Side-chain changes in a nanobody against a DUF3293 protein

The surface this nanobody covers on its target, a DUF3293 domain-containing protein from Nevskiaceae, has three parts: a strand near the amino terminus, the helix that follows it, and a polar loop from further along the chain. All structures and binding effects here are computed rather than measured, and may be mistaken.

Target sequence: MNIKIDRQKLEEAYNNTDYRVLLPRNALTLRIGEYDAAAESSLFKHCDIQESWAIITPCNPNSEKTDDDANLAALTRLRQELEVVGLRYFTAINQSPDGEWPEHGYLVADPEPAKAKALGRRYRQNAFVSGTKGEAPKLIWLL

Starting nanobody sequence: QVQLQESGGGLVQPGGSLRLSCAASGTILSKNSVGWYRQAPGKERELVASILIYDVKAYAESVEGRFTISRDNVKNTLYLQMNSLKPEDTAMYYCRDTLVDSWGQGTQVTVSS

This is the structural model for those sequences.
């Protein structure tokens, strides 16, 4: 059973999304393909990131809109998993431009790439956003 | 109470067309992920077409290019335009609202010469 998703339209939506990271006294906005040295410096400093980060959301698996209680339960499971494996994480909110419900998730500091992909796949995400020092945030496809 | 009611099925010759409708009440289709599924005798229910977040559309490979999913937000109705129908498209077709995990009762499509 092979499913063909309009990947171009989904990518456009992701590229137009604000990826907000909530810190104790600050909020930073990241966007795919837009390098912002000041935002990077602040993010790496406040989150103690050495090399890279990934924003992982467990919400709306398969890009299907999912009820708030189910998304909250998934968010709790992801947070607990991050704590068990000892990865540092920070609250993130993905805000789309079309007024849909924001997707909550976590910015994960310095995850191994394979681990970030495994997390995204476990929660049946089509993609996630990752950043590496000195580079613009980029979309990582899991399809 | 969410209710989904399919209509538009019938008997059609190979190469023909049908348009299925799914009227919804108790839910707002324009704000949910919604889709069409089908089940042939002796087979599992399978996805045919869906509208995901950001109005992104997905199709089973077997129907891509032949079927078009759409919705009318004023009428709160989901559609499936089925063109170039084949005998293997014969099945009971169901409407689903994924957000509330609700299904319609189904409408039969039979493609036979």
């Amino acid at each position: 059973m092979n499913i063909k998703i309009d990947r171009q339209k989904l990518e456009e939506a992701y590229n137009n999304t604000d990826y907000r990271v909530l810190l104790p006294r600050n909020a930073l906005t990241l966007r795919i393909g837009e390098y912002d040295a000041a935002a990077e410096s602040s993010l790496f400093k406040h989150c103690d990131i050495q090399e890279s980060w990934a924003i992982i959301t467990p919400c709306n698996p398969n890009s299907e809109k999912t009820d708030d209680d189910a998304n909250l339960a998934a968010l709790t499971r992801l947070r607990q998993e991050l704590e068990v494996v000892g990865l540092r994480y920070f609250t993130a909110i993905n805000q789309s431009p079309d007024g849909e419900w924001p997707e909550h998730g976590y910015l994960v500091a310095d995850p191994e790439p394979a681990k970030a992909k495994a997390l995204g796949r476990r929660y049946r995400q089509n993609a996630f956003v990752s950043g590496t020092k000195g580079e613009a945030p980029k979309l990582i496809w899991l399809l | 109470q969410v209710q989904l009611q399919e209509s538009g099925g019938g008997l059609v010759q190979p190469g023909g067309s049908l348009r299925l409708s799914c009227a919804a009440s108790g839910t707002i289709l324009s704000k949910n992920s919604v889709g069409w599924y089908r089940q042939a005798p002796g087979k599992e229910r399978e996805l045919v077409a869906s509208i995901l977040i950001y109005d992104v559309k997905a199709y089973a490979e077997s129907v891509e290019g032949r079927f078009t999913i759409s919705r009318d937000n004023v009428k709160n109705t989901l559609y499936l335009q089925m063109n170039s129908l084949k005998p293997e498209d014969t099945a009971m077709y169901y409407c689903r609202d994924t957000l509330v995990d609700s299904w319609g009762q189904g409408t039969q499509v039979t493609v036979s010469s």

Numbering is sequential along each chain and follows no antibody scheme. The target's strand spans Ile3 to Ile5, its helix presents Lys9, Leu10, Ala13 and Tyr14, and its loop offers Asn60 and Asn62 to Asp67. Each variant changes the binder and is compared with the reference, the best design so far, which at first is the starting nanobody.

1. Problem: Would glutamate in place of Tyr54, with methionine in place of Leu99, make the binder better? Solution: Probably not; it looks far worse. In the reference, Tyr54 in CDR2 lies against the target's Leu10, Ala13 and Tyr14, while Leu99 in CDR3 meets its Lys65, Thr66 and Asp67. The variant cannot be placed reliably. A charge may suit that largely nonpolar helix patch poorly, but either change could be responsible.

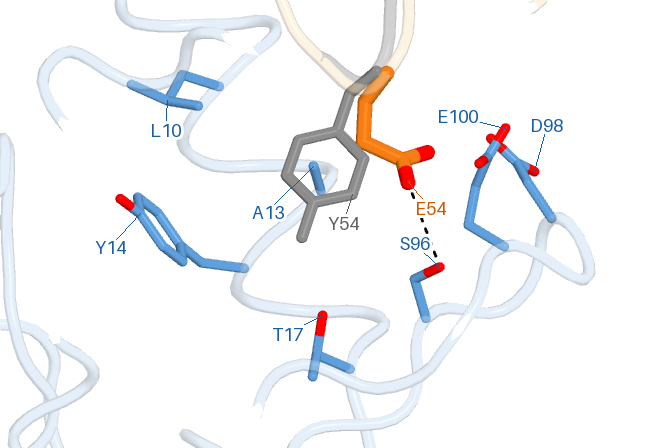
Glutamate in place of Tyr54 near target Leu10, Ala13 and Tyr14, with the old side chain gray, the new one orange and target residues blue. The close-ups each come from a single predicted structure, whose polar contacts are dashed; the discussion ignores those that don't recur across predictions.

2. Problem: May I ask whether isoleucine in place of Leu52, with leucine in place of Tyr54, reduces the binder's hold? Solution: Yes, the predicted hold is greatly reduced. The original CDR2 residues touch target Ser63 and the helix, respectively, and their replacements' contacts are uncertain. Both new side chains are hydrophobic, which suggests that greasiness alone is not enough for this pair.

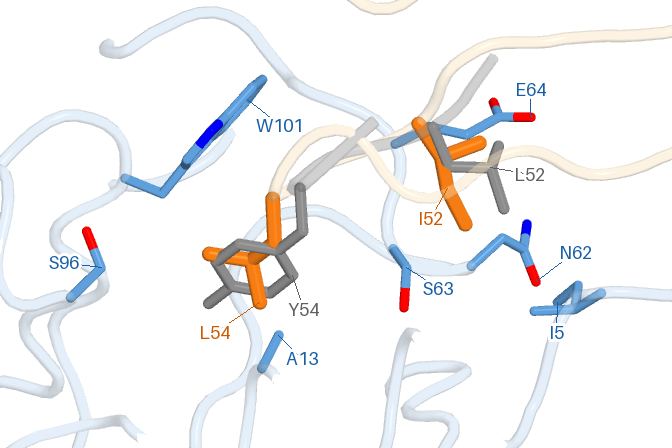
Isoleucine in place of Leu52 and leucine in place of Tyr54, near target Ile5, Ala13 and Ser63.

3. Problem: If we introduce arginine in place of Ser33 and leucine in place of Tyr59, should we expect improvement? Solution: No, expect a steep decline. Ser33 in CDR1 hydrogen-bonds to the backbone of target Lys65, and Tyr59 in CDR2 pairs backbone to backbone with target Lys4. No dependable complex emerges. Arginine may crowd the target's loop, though its effect cannot be separated from leucine's.

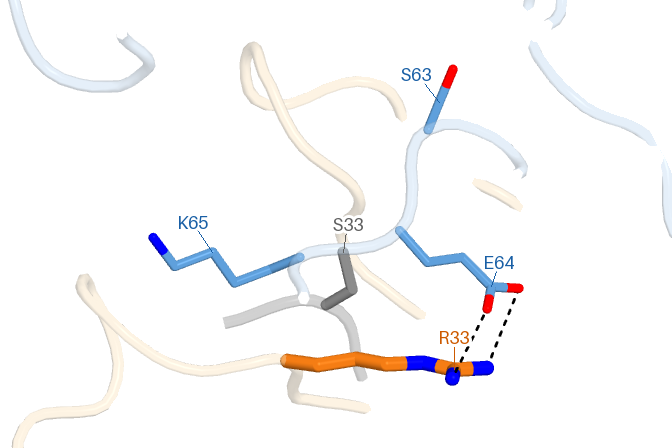
Arginine in place of Ser33, beside target Ser63, Glu64 and Lys65.

4. Problem: Good or bad for binding: methionine in place of Lys31, with tryptophan in place of Tyr59? Solution: Good, by prediction, and both enter the reference. Trp59 keeps the backbone bond to target Lys4 and adds packing against Lys4, Ile5 and Asp6, plausibly through its broader ring. In CDR1, Lys31 only grazes target Lys65, whereas Met31 hydrogen-bonds to it through its own backbone. Binder Val56 also reaches target Ile5, while the binder's own Glu64 leaves target Lys4. Either change may supply the gain.

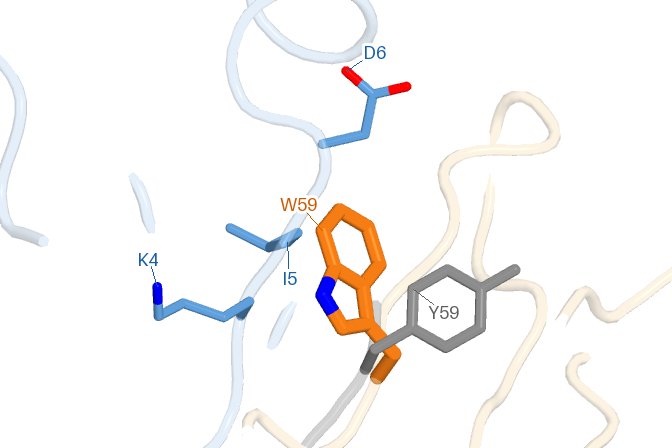
Tryptophan in place of Tyr59, beside target Lys4, Ile5 and Asp6.

5. Problem: Does valine in place of Ser33 improve binding? Solution: No, predicted binding is far worse. Valine touches target Glu64 and Lys65 but lacks the hydroxyl for serine's bond to the Lys65 backbone. Binder Leu99 also loses contact with target Thr66 and Asp67. A branched, nonpolar group here seems to unsettle the fit along the loop.

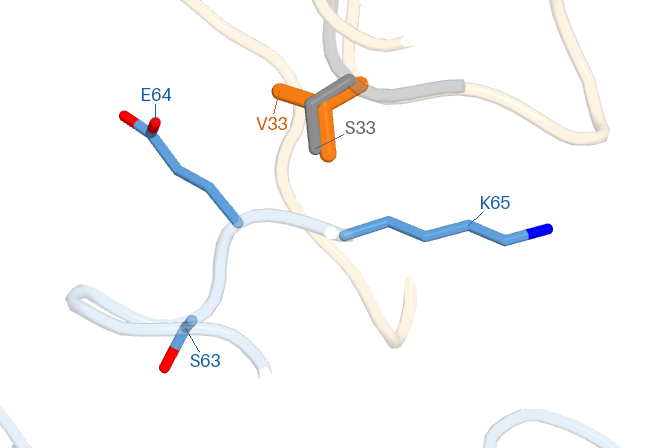
Valine in place of Ser33, beside target Ser63, Glu64 and Lys65.

6. Problem: Would arginine in place of Leu52 make the binder better? Solution: Probably, yes, and this variant becomes the reference. Leucine rests against target Ile5 and Ser63. Arginine gives up Ile5, lies along Ser63 and Glu64, hydrogen-bonds to the Asn62 backbone and forms a salt bridge with target Glu64. Its long reach and positive tip likely suit a loop offering both a carbonyl and a carboxylate.

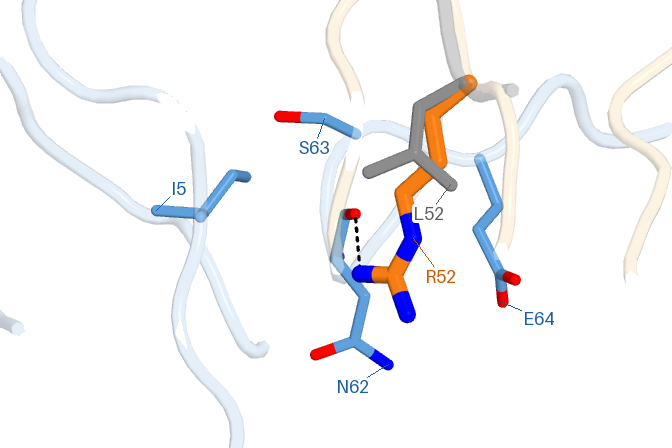
Arginine in place of Leu52, with target Ile5, Asn62, Ser63 and Glu64.

7. Problem: If you don't mind my asking, does alanine in place of Ser33, with threonine in place of Ile53, loosen the hold? Solution: Yes, the modelled hold is much weaker. Alanine removes the hydroxyl that bonds to target Lys65. In CDR2, threonine shortens a side chain that leans on target Ser63 and Lys65, and makes it more polar. Either could matter, but the variant's placement is too uncertain to tell.

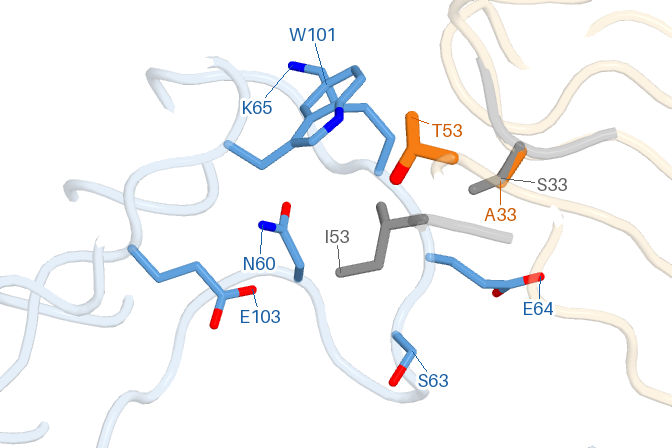
Alanine in place of Ser33 and threonine in place of Ile53, overlaid on the earlier design's pose near target Ser63, Glu64 and Lys65.

8. Problem: With threonine in place of Ser33 and isoleucine in place of Tyr54, should we expect a better binder? Solution: No, expect a large decline. In the reference, Ser33 engages target Glu64 and Lys65, and Tyr54 covers target Leu10 and Ala13. The variant has no trustworthy arrangement. Threonine retains a hydroxyl, so its extra methyl, the missing aromatic ring at 54, or both may be at fault.

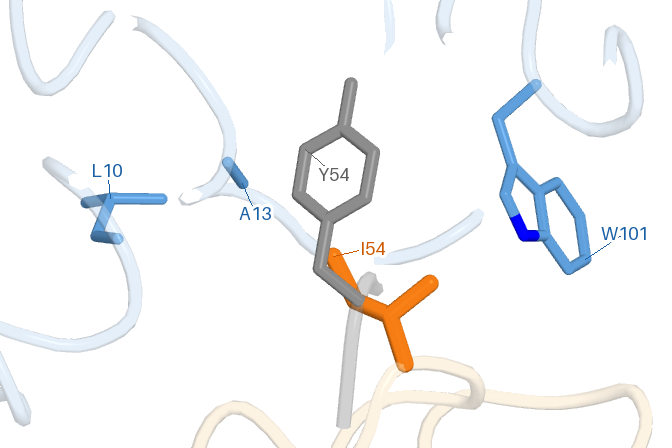
Isoleucine in place of Tyr54, overlaid on the earlier design's pose near target Leu10, Ala13 and Trp101.

9. Problem: Good or bad for binding: proline in place of Tyr54? Solution: Very bad, the prediction says. No clear binding position is found, and here a single change is responsible. Proline removes the aromatic ring covering target Leu10 and Ala13, a loss shared by every replacement so far at this position. It may also distort CDR2 by restricting the backbone.

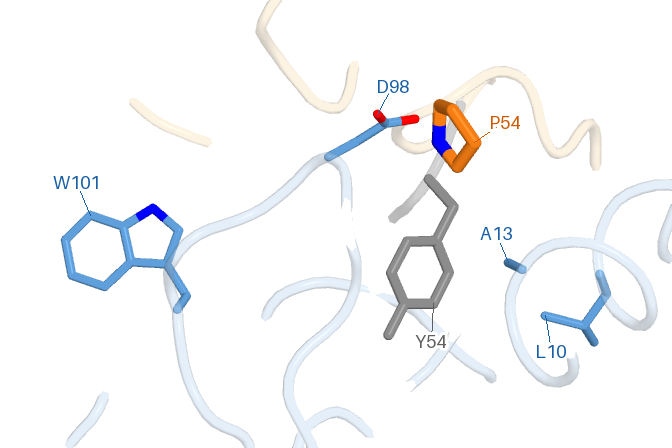
Proline in place of Tyr54, near target Leu10, Ala13, Asp98 and Trp101.

10. Problem: Does histidine in place of Arg52, with glutamine in place of Trp59, improve binding? Solution: No, computed binding is much worse. The new contacts are unresolved. Histidine, shorter and mostly neutral, probably cannot reproduce the salt bridge to target Glu64, and glutamine offers less surface to target Lys4, Ile5 and Asp6. Their shares of the loss are unknown.

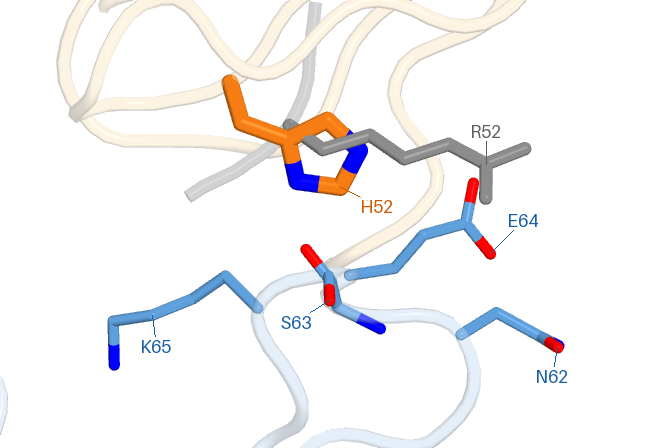
Histidine in place of Arg52, overlaid on the earlier design's pose beside target Asn62 to Lys65.

11. Problem: Would glutamate in place of Trp59 make the binder better? Solution: Probably not; it looks far worse. Tryptophan spreads across target Lys4, Ile5 and Asp6, whereas this variant finds no convincing fit. Any attraction to Lys4 apparently fails to make up for the lost ring, and Asp6 may repel the new charge.

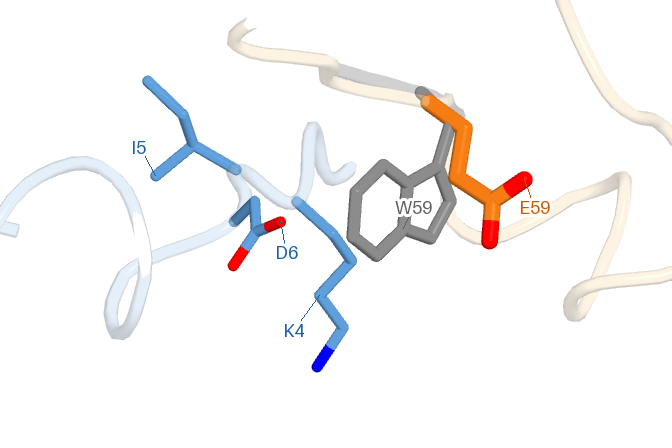
Glutamate in place of Trp59, overlaid on the earlier design's pose beside target Lys4, Ile5 and Asp6.

12. Problem: Might I ask whether isoleucine in place of Val56, with threonine in place of Trp59, weakens the hold? Solution: Yes, the expected hold falls sharply. Val56 in CDR2 nestles among target Ile5, Asp6, Lys9 and Leu10, where strand leads into helix. The variant's contacts cannot be read reliably. Losing tryptophan could suffice, as variant 11 suggests, so this says little about isoleucine.

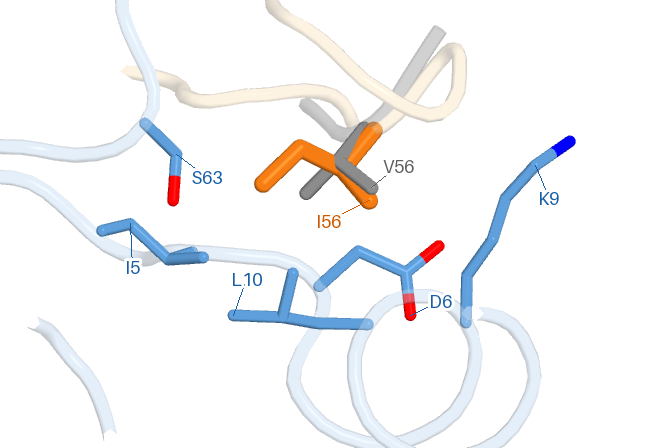
Isoleucine in place of Val56, among target Ile5, Asp6, Lys9 and Leu10.

13. Problem: If we introduce leucine in place of Ala58, should the binder improve? Solution: No, expect a decline. Alanine in CDR2 touches target Ile5; leucine reaches Ile3 as well, and binder Thr98 gains packing and a hydrogen bond with target Glu64. These added contacts do not explain the result. Possibly the extra bulk strains the neighbouring backbone pairing with the strand.

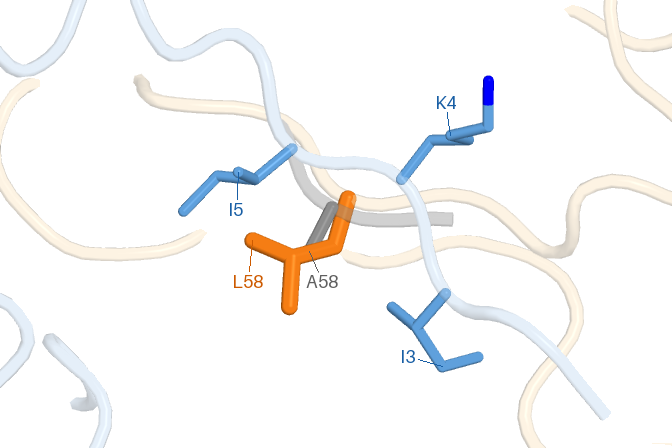
Leucine in place of Ala58, beside target Ile3, Lys4 and Ile5.

14. Problem: Good or bad for binding: leucine in place of Ile53, with threonine in place of Lys57? Solution: Good, as modelled, and the reference takes on both CDR2 changes. Leu53 keeps the backbone bond to target Ser63 and extends the packing from Ser63 and Lys65 to Asn60 and Glu64. Thr57 preserves the backbone bond to target Asp6, and the backbone of binder Asp55 gains a hydrogen bond to target Lys9. Leucine's shape may fit the loop better, but neither change is tested alone.

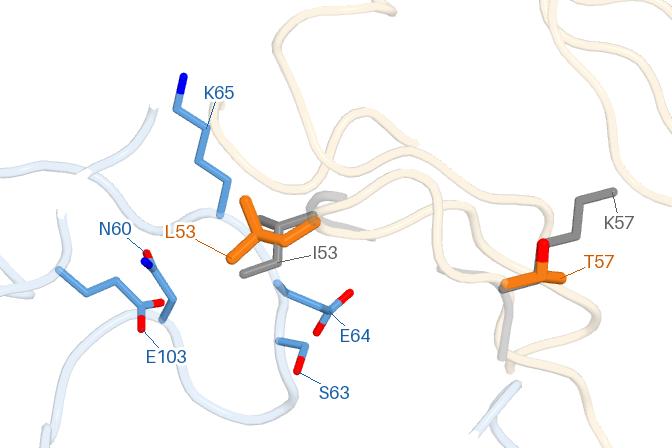
Leucine in place of Ile53 and threonine in place of Lys57, with target Asn60, Ser63, Glu64 and Lys65.

15. Problem: Does isoleucine in place of Val56, with lysine in place of Thr98, improve binding? Solution: No, it makes predicted binding worse. Ile56 loses valine's contact with target Asp6. In CDR3, Thr98 only brushes target Glu64, whereas Lys98 forms a salt bridge with it, and binder Ser33 loses touch with that glutamate. Binder Asn32 gains a backbone bond with target Lys65, and binder Asp55 a salt bridge with target Lys9. The lost packing may outweigh these polar gains, but the contacts do not settle it.

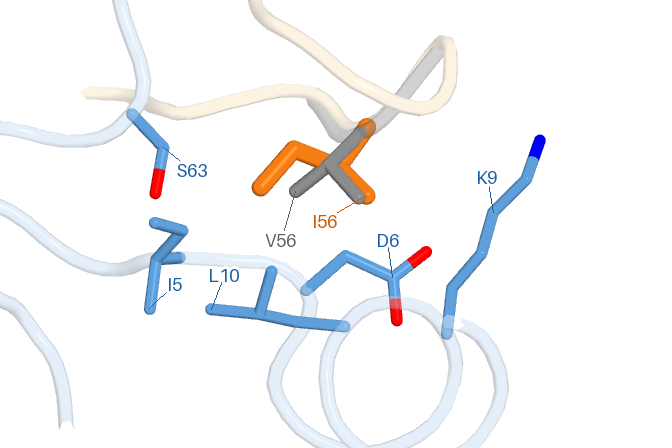
Isoleucine in place of Val56, with target Ile5, Asp6, Lys9, Leu10 and Ser63.

16. Problem: Would glutamate in place of Ser33, with glutamine in place of Trp59, make a better binder? Solution: Probably not; it looks much worse. How this variant would sit is unclear. Glutamate brings a negative charge to a position touching target Glu64, while glutamine removes the ring lying over target Lys4 to Asp6. Either could account for the drop.

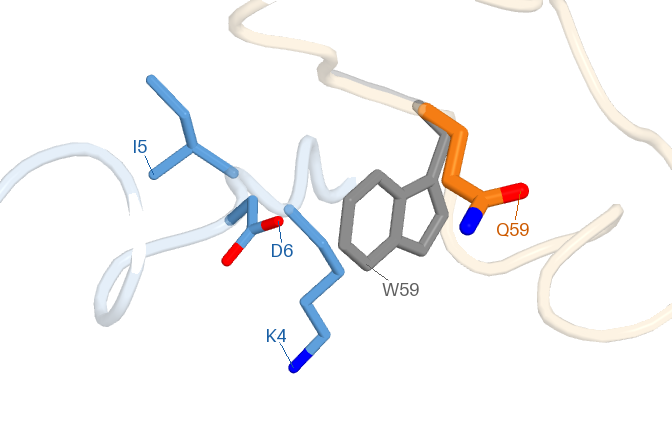
Glutamine in place of Trp59, overlaid on the earlier design's pose beside target Lys4, Ile5 and Asp6.

17. Problem: I hope you don't mind my asking, but does alanine in place of Trp59 reduce the hold? Solution: Yes, the predicted hold is greatly reduced. Alanine keeps the backbone bond to target Lys4 but loses the packing against Lys4, Ile5 and Asp6. The binder's framework Glu64 returns to target Lys4 without making up the difference. This points to the tryptophan side chain itself as important.

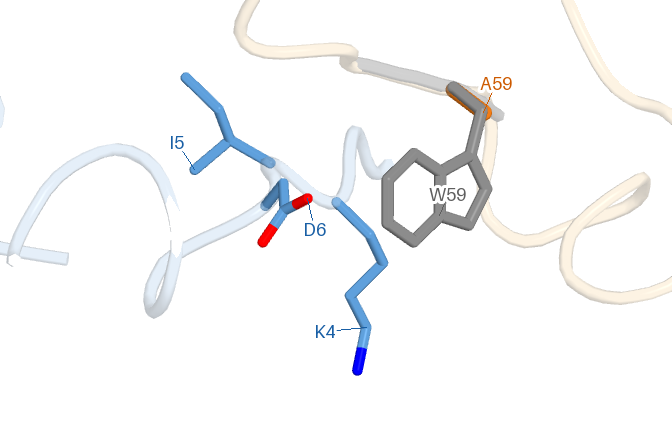
Alanine in place of Trp59, beside target Lys4, Ile5 and Asp6.

The best design overall is variant 14, which carries Met31, Arg52, Leu53, Thr57 and Trp59. It is predicted to bind far better than the starting nanobody, and its interface is modelled with confidence.

Final sequence: QVQLQESGGGLVQPGGSLRLSCAASGTILSMNSVGWYRQAPGKERELVASIRLYDVTAWAESVEGRFTISRDNVKNTLYLQMNSLKPEDTAMYYCRDTLVDSWGQGTQVTVSS

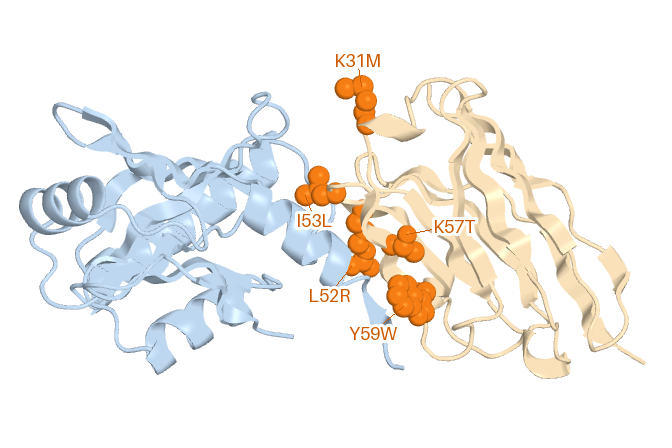
The whole final complex, with the target pale blue, the binder pale orange and the side chains that differ from the start as orange spheres.

Along the target's amino-terminal stretch, the predictions favor backbone pairing from binder positions 57, 59 and 61 to target Asp6, Lys4 and Asn2, with framework Glu46 and Leu47 against target Met1 and Ile3. They prefer a broad tryptophan at binder position 59 and a small alanine at 58. Toward the helix, they favor keeping the binder's aromatic Tyr54 and compact Val56, although valine is only ever replaced alongside another change.

At the target's polar loop, the predictions favor a small hydrogen-bonding serine at binder position 33 and a long, positive arginine at 52 to meet target Asn62 and Glu64. The binder's Leu53 and Leu99 supply nonpolar packing there, though the support for Leu53, like that for Met31 and Thr57, comes only from paired changes. The predictions argue against smaller or acidic residues at 59, losing the aromatic ring at 54, and adding bulk at 33 or 58, even when a larger side chain touches more of the target.